Reading the interface between a minibinder and a lipoyl-binding domain

The target is a lipoyl-binding domain-containing protein from Bacillota. The site is mostly strand and loop, with the hydrophobic side chains of Y68, F87 and M94 lying among charged ones such as K67, E70, E77, E89 and K92.

Target sequence: MAGVRRRKRGDTVVALIVCQEFYGQSVTVEDRYLYYLPEHLWVEPAGEGLYRFGVSHAGAILVNGFKYLEYAVAPGEAINAGDSVFFVETFKAMINVTAPVTGVVAELNEKLEGEGVKILAEQYYSEFLFAMKCGEMDTAGFFLTAEQYLEALQGGEGDHCGAGARVMRRNR

Starting binder, a 71-residue minibinder: MTAEERVERARDKVYDRFFAIARAYEELGPSVKESEEYGGFTLEELEESMERNDASPAQLAEIRAIRRRVQ

The two are predicted to dock like this:
């Protein structure tokens, strides 16, 4: 079951979409972001081919917290879709987060290195993980809208930890 | 350092933490699962995660040896 709440952010009203049951918690989906379902990343287009990526609330719920992060790339590096961007130890698994798209690494959020990543248990929508400069591409072919992402979560399509990792078998 | 070496180094730093958890099970027993510092994983879950994430044969042999010692 989902609802919509509105909050002001500067001169823009940002809608927060809430699903009341997701792994025992209410999950939120920010309306202003796009989403990459395989890695549970929110995606912020920042203009001029720049995109920022962070973990969605659903992603943070599924791993039950982040313990340690190591970036596997450097700013300025050209990487392909599917290449490792970082490894993160969580309470559920080690997760290899891979690039959603081909492009150049523009920025890494260095405060998240090592144990700094623990803040993403709470600051998942306010802190980005990495930014990429992507060439011309059809983002609609790669990313979901907030409503499409919420529908996928409600339909069980988001029951995974990271790309290529199936949900570890536990009672839900 | 090559891109491949950077990826391997990053992965191995996380695996060092997994081995710290595994050694804690050897030293402290099953209470590790509830520990703030080490908790959240069983040894089976650590091994499975390493298998899915391209751990080396030596790393897999080591985690399996620890599992056998702990049971």
């Amino acid at each position: 079951m989902a609802g919509v709440r509105r909050r002001k952010r500067g001169d823009t009203v940002v809608a927060l979409i809430v699903c009341q049951e997701f792994y025992g918690q209410s999950v939120t989906v920010e309306d202003r972001y796009l989403y990459y379902l395989p890695e549970h990343l929110w995606v912020e287009p920042a203009g001029e081919g720049l995109y920022r990526f962070g973990v969605s609330h659903a992603g943070a719920i599924l791993v039950n917290g982040f313990k340690y992060l190591e970036y596997a790339v450097a700013p300025g590096e050209a990487i392909n879709a599917g290449d490792s961007v970082f490894f993160v130890e969580t309470f559920k698994a080690m997760i290899n987060v891979t690039a959603p798209v081909t492009g150049v690494v523009a920025e890494l959020n260095e405060k998240l290195e090592g144990e700094g990543v623990k803040i993403l248990a709470e600051q998942y929508y306010s802190e980005f993980l990495f930014a990429m400069k992507c060439g011309e591409m059809d983002t609609a072919g790669f990313f979901l809208t907030a409503e499409q992402y919420l529908e996928a979560l409600q339909g069980g399509e988001g029951d995974h930890c990271g790309a290529g990792a199936r949900v570890m078998r536990r009672n839900r | 350092m090559t891109a491949e070496e950077r990826v391997e180094r990053a992965r191995d730093k996380v695996y060092d933490r997994f081995f710290a958890i595994a050694r804690a099970y050897e030293e402290l027993g099953p209470s590790v699962k509830e520990s703030e510092e080490y908790g959240g994983f069983t040894l089976e879950e650590l091994e499975e995660s390493m298998e899915r994430n391209d751990a080396s044969p030596a790393q897999l042999a080591e985690i399996r040896a620890i599992r056998r010692r702990v049971q």

The binder meets the site with helix 1, a loop and helix 3. Every structure and every effect on binding described here is computed, not measured. Each trial makes one mutation in the incumbent, the best design so far, and is judged against it.

Trial 1 makes E45D in the binder's helix 3, where the glutamate has no lasting contact with the target. With this mutation, predicted affinity is preserved. The shorter aspartate only grazes target K92, so the position probably contributes little with either acid. The starting design remains the incumbent.

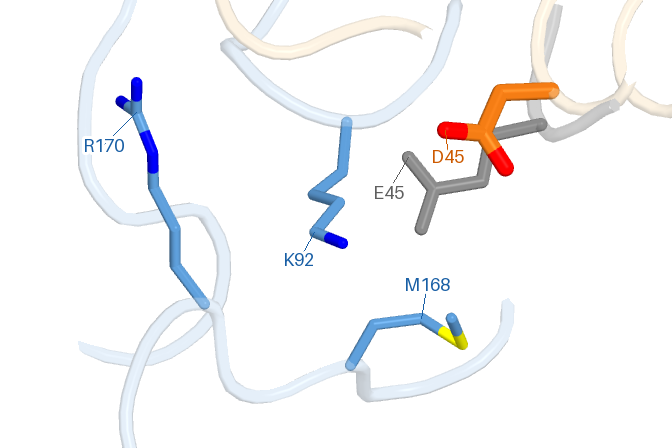
Close-up of E45D, with the old side chain in gray, the new one in orange and target K92, M168 and R170 in blue. Here and below, any dashes link polar atoms that lie close in one sampled model; only those that persist from model to model count as bonds in the text.

Trial 2 makes Y15F in helix 1, where the tyrosine lies against target M94. The predicted effect on binding is favorable. Phenylalanine keeps the same contact and lacks only the hydroxyl, which suggests that a wholly nonpolar side chain better suits the greasy methionine. Y15F is carried forward.

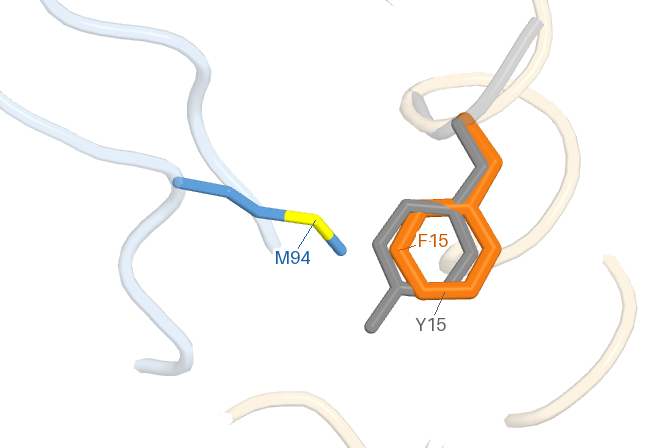
Close-up of Y15F with target M94.

Trial 3 makes V14I in helix 1, at a valine surrounded by target Y68, E70, F87, E89 and M94. The prediction places it level with the incumbent. Isoleucine keeps Y68, F87 and M94 and reaches V88, but leaves both glutamates, and binder A10 loses its contact with E70. The extra carbon seems to redistribute the packing without improving it, and V14 stays.

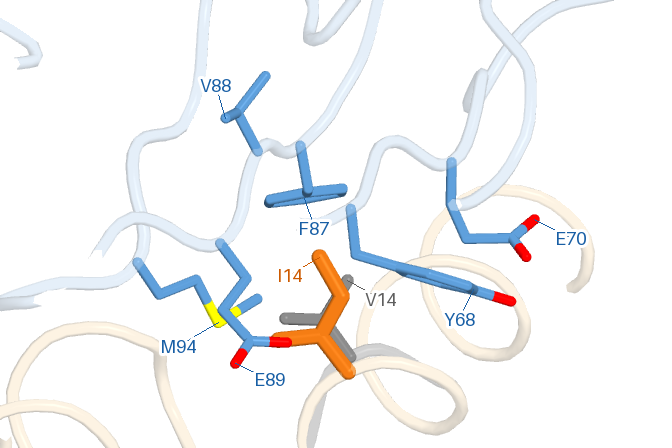
Close-up of V14I with target Y68, E70, F87, V88, E89 and M94.

Trial 4 makes F15K, replacing the helix 1 ring that rests on target M94. If this goes ahead, the incumbent is expected to be the better binder by a wide margin. Lysine still touches M94, and binder A10 loses target E70, a small change in contacts for so large a drop. The likely cost is a charge where nonpolar surface is preferred, which fits the order of phenylalanine, then tyrosine, then lysine. F15 is kept.

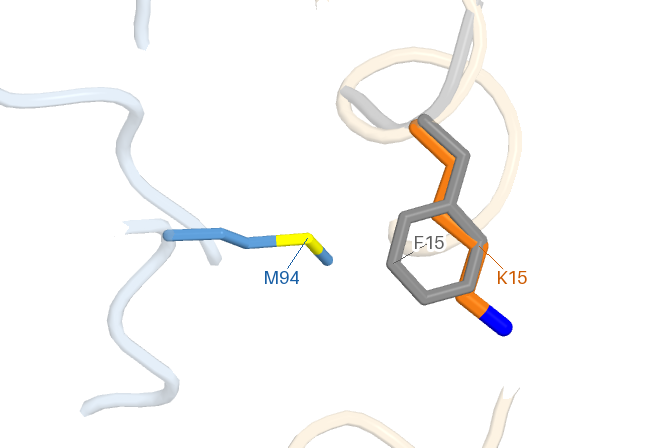
Close-up of F15K with target M94.

Trial 5 makes A10V in helix 1, where the alanine's methyl group meets target E70, A72 and F87. Here the binder's predicted affinity slips. Valine holds E70 and A72 but loses F87, and binder V14 parts from both E70 and F87. Binder R6 trades its contact with target V73 for a hydrogen bond to the A72 backbone. The larger side chain probably keeps the helix from seating as before, and the mutation is dropped.

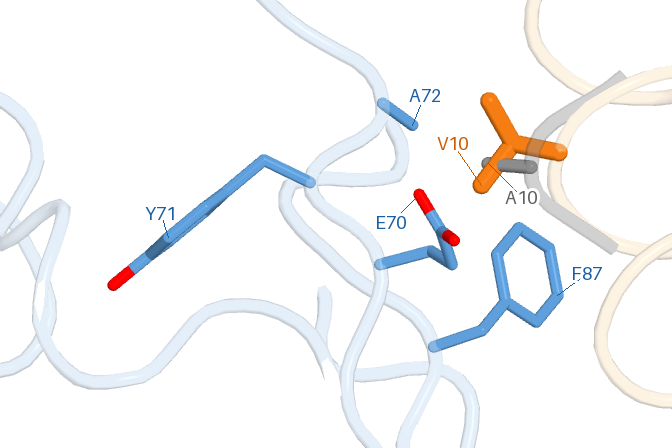
Close-up of A10V with target E70, Y71, A72 and F87.

Trial 6 makes N53F in helix 3. The asparagine touches target M94 and hydrogen-bonds to its backbone. The predicted net effect is neutral. The ring spreads over target F87, M94, I95 and N96, but it cannot make that hydrogen bond. Binder S49 also loses its bond to M94, and V14 loses target E70 and F87. The new packing appears only to repay these losses, so N53 stays.

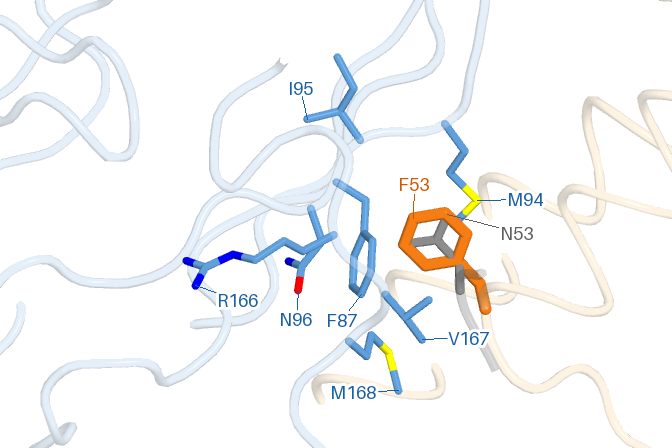
Close-up of N53F with target residues including F87, M94, I95 and N96.

Trial 7 makes Y38M in the binder's loop, where the tyrosine just brushes target K67. The modelled result ties with the incumbent. Methionine makes equally light contact, while binder E37 gains a backbone hydrogen bond to K67. This side chain seems too peripheral to matter much, and the incumbent stands.

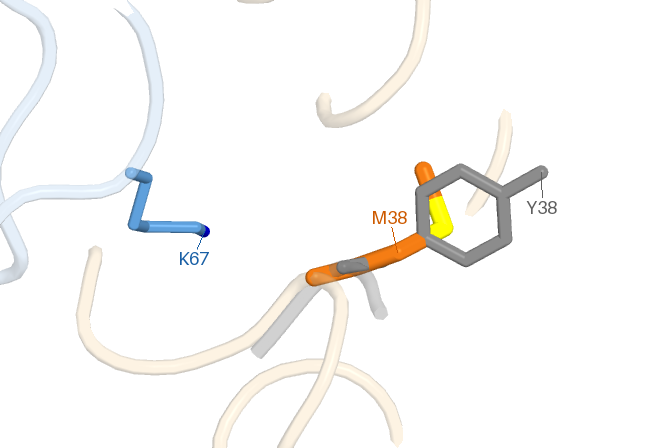
Close-up of Y38M with target K67.

Trial 8 makes R6Y in helix 1. The arginine lies along target A72 and V73 and forms a salt bridge with E77. With this swap, the incumbent is predicted to remain the stronger binder. Tyrosine touches only target A74, and binder V14 loses F87 and E89. Elsewhere, target K92 gains a salt bridge and a hydrogen bond with the binder, but also comes near the like charge of binder K33. Losing the charge pair with E77 and loosening helix 1 plausibly outweigh the gains, and R6 is retained.

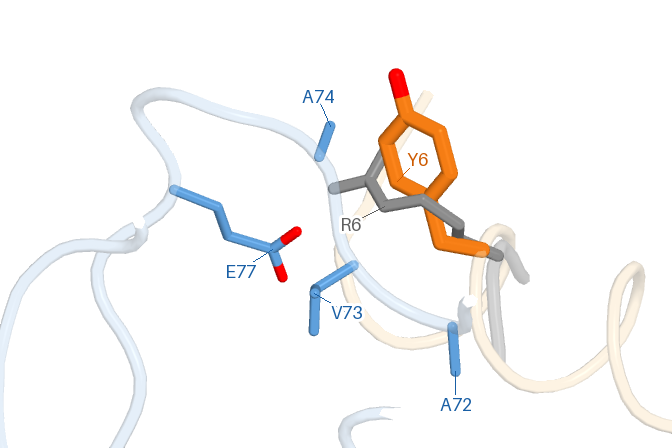
Close-up of R6Y with target A72, V73, A74 and E77.

Trial 9 makes S49L in helix 3, where the serine hydrogen-bonds to the backbone of target M94. Computed affinity holds steady. Leucine gives up the bond and settles against target A93, while binder A10 and V14 shed some contacts. As at position 53, a polar contact appears to be exchangeable for a nonpolar one at no profit. S49 stays.

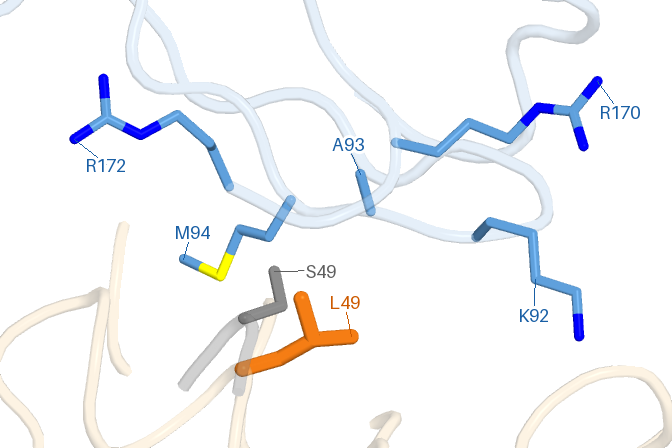
Close-up of S49L with target residues including K92, A93 and M94.

Trial 10 makes F18L in helix 1, where the ring touches target E89 and M94. For binding, the prediction is favorable. Leucine keeps M94 and leaves E89. Binder S49 now nestles against M94 as well, while R11 no longer does, and R17 loses its packing against E89. A smaller side chain may fit better around the methionine and spare the glutamate a nonpolar neighbor. F18L joins Y15F in the incumbent.

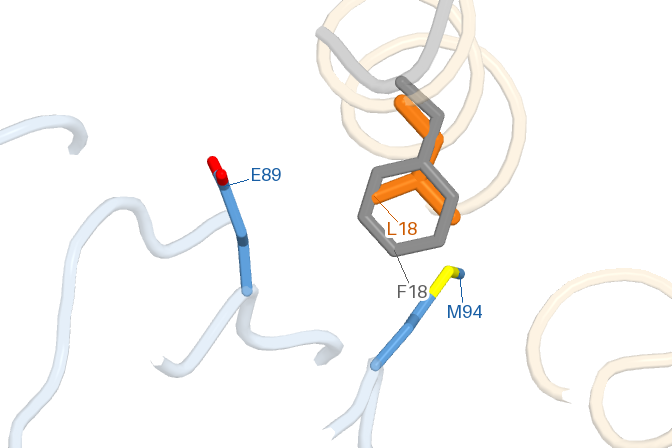
Close-up of F18L with target E89 and M94.

Trial 11 makes F41M in the binder's loop, where the phenylalanine rests on target K92 and A93. The prediction ranks it above the incumbent. Methionine touches the same two residues, so the contacts do not explain the gain. Its flexible chain may simply follow this target loop better than a rigid ring does. F41M is carried forward too.

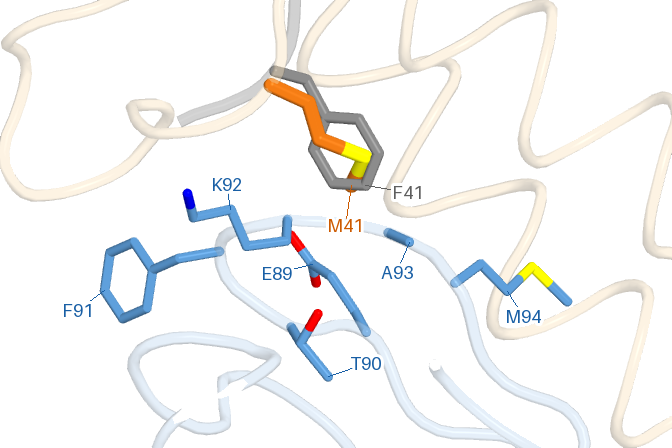
Close-up of F41M with target residues E89 through M94.

Trial 12 makes R52Y in helix 3, where the arginine makes only glancing contact with target A93. The mutant is expected to match the incumbent as a binder. Tyrosine reaches A165 and R166, near the target's C terminus. These contacts lie outside the main site and apparently add little, so the mutation is not kept.

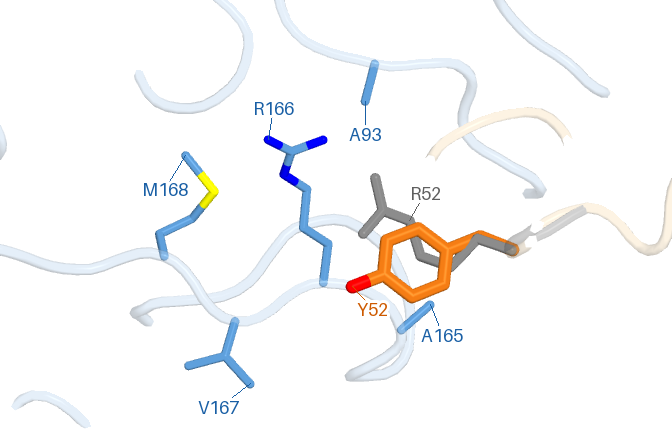
Close-up of R52Y with target residues including A93, A165 and R166.

Trial 13 makes E51N in helix 3, at a glutamate with no consistent target partner. Predicted affinity is essentially unchanged. Asparagine finds no partner either, which probably explains why removing the charge matters so little. The incumbent stays.

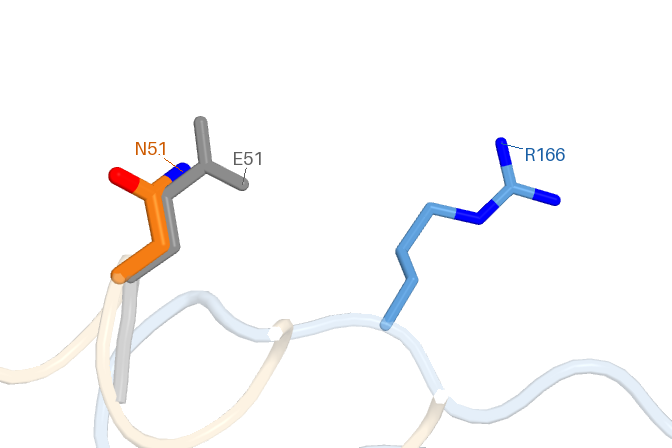
Close-up of E51N with target R166.

Trial 14 makes R52K, returning to the helix 3 arginine that grazes target A93. No real effect on binding is predicted. Lysine keeps the charge but has no steady contact with the target. With arginine, tyrosine and lysine all comparable, this position seems to bear little load, and R52 remains.

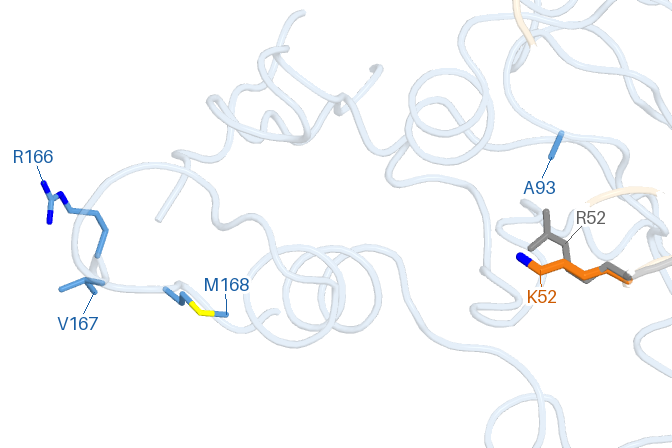
Close-up of R52K with target residues including A93 and R166.

Trial 15 makes A10L, at the helix 1 alanine that sits against target E70, A72 and F87. The computed result falls below the incumbent. Leucine keeps all three contacts, but binder V7 loses target F87, V14 loses Y68, and R17 comes close to the like charge of target K67. New polar contacts, from binder K13 to E70 and from R6 to the A72 backbone, do not make up the deficit. As with valine, added bulk seems to disturb the seating of the helix, and A10 is kept.

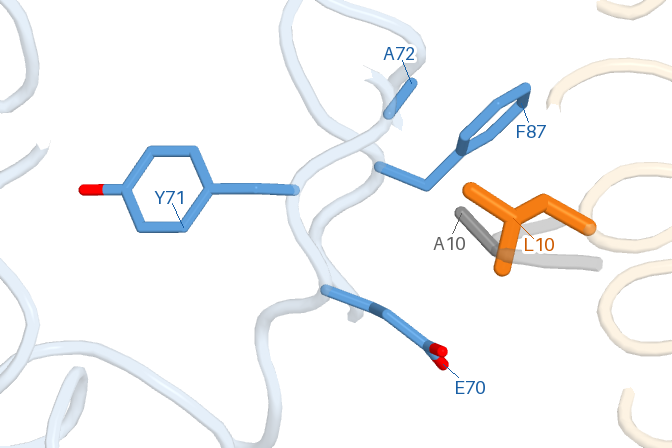
Close-up of A10L with target E70, Y71, A72 and F87.

The best design overall carries Y15F, F18L and F41M. It is predicted to bind far better than the starting design, and its interface is modelled with confidence.

Final sequence: MTAEERVERARDKVFDRLFAIARAYEELGPSVKESEEYGGMTLEELEESMERNDASPAQLAEIRAIRRRVQ

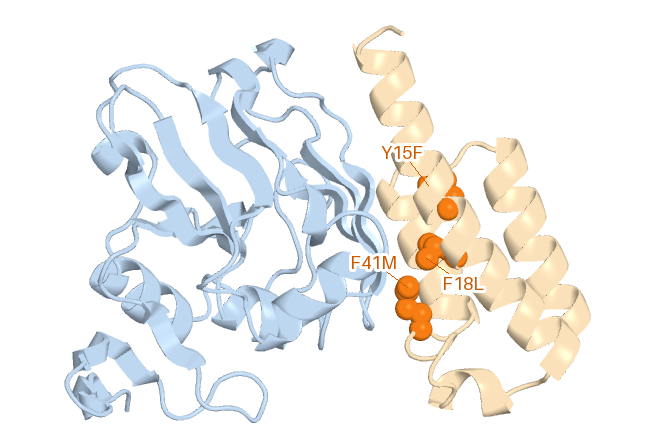
The whole final complex, with the target in pale blue, the binder in pale orange and the side chains that differ from the start as orange spheres.

The predictions favor a binder whose helix 1 covers target F87 and M94 with well-fitted nonpolar side chains. On the binder, that means a small residue at position 10, valine or isoleucine at 14, phenylalanine at 15, and leucine in preference to phenylalanine at 18. In the loop, methionine at 41 is favored over phenylalanine against target K92 and A93.

Polar contacts frame this core. Binder R6 pairs with target E77, and the predictions favor keeping it. Binder R17 pairs with E89 and E115, and the G39 backbone bonds to K67, though neither position is tested. Binder S49 and N53 hydrogen-bond to the M94 backbone, and the larger hydrophobic replacements tried there only break even. The mutations at 38, 45, 51 and 52 make little difference. What the predictions advise against is bulk at position 10, trading away the arginine at 6 and, most strongly, a charged side chain like lysine at 15, beside target M94.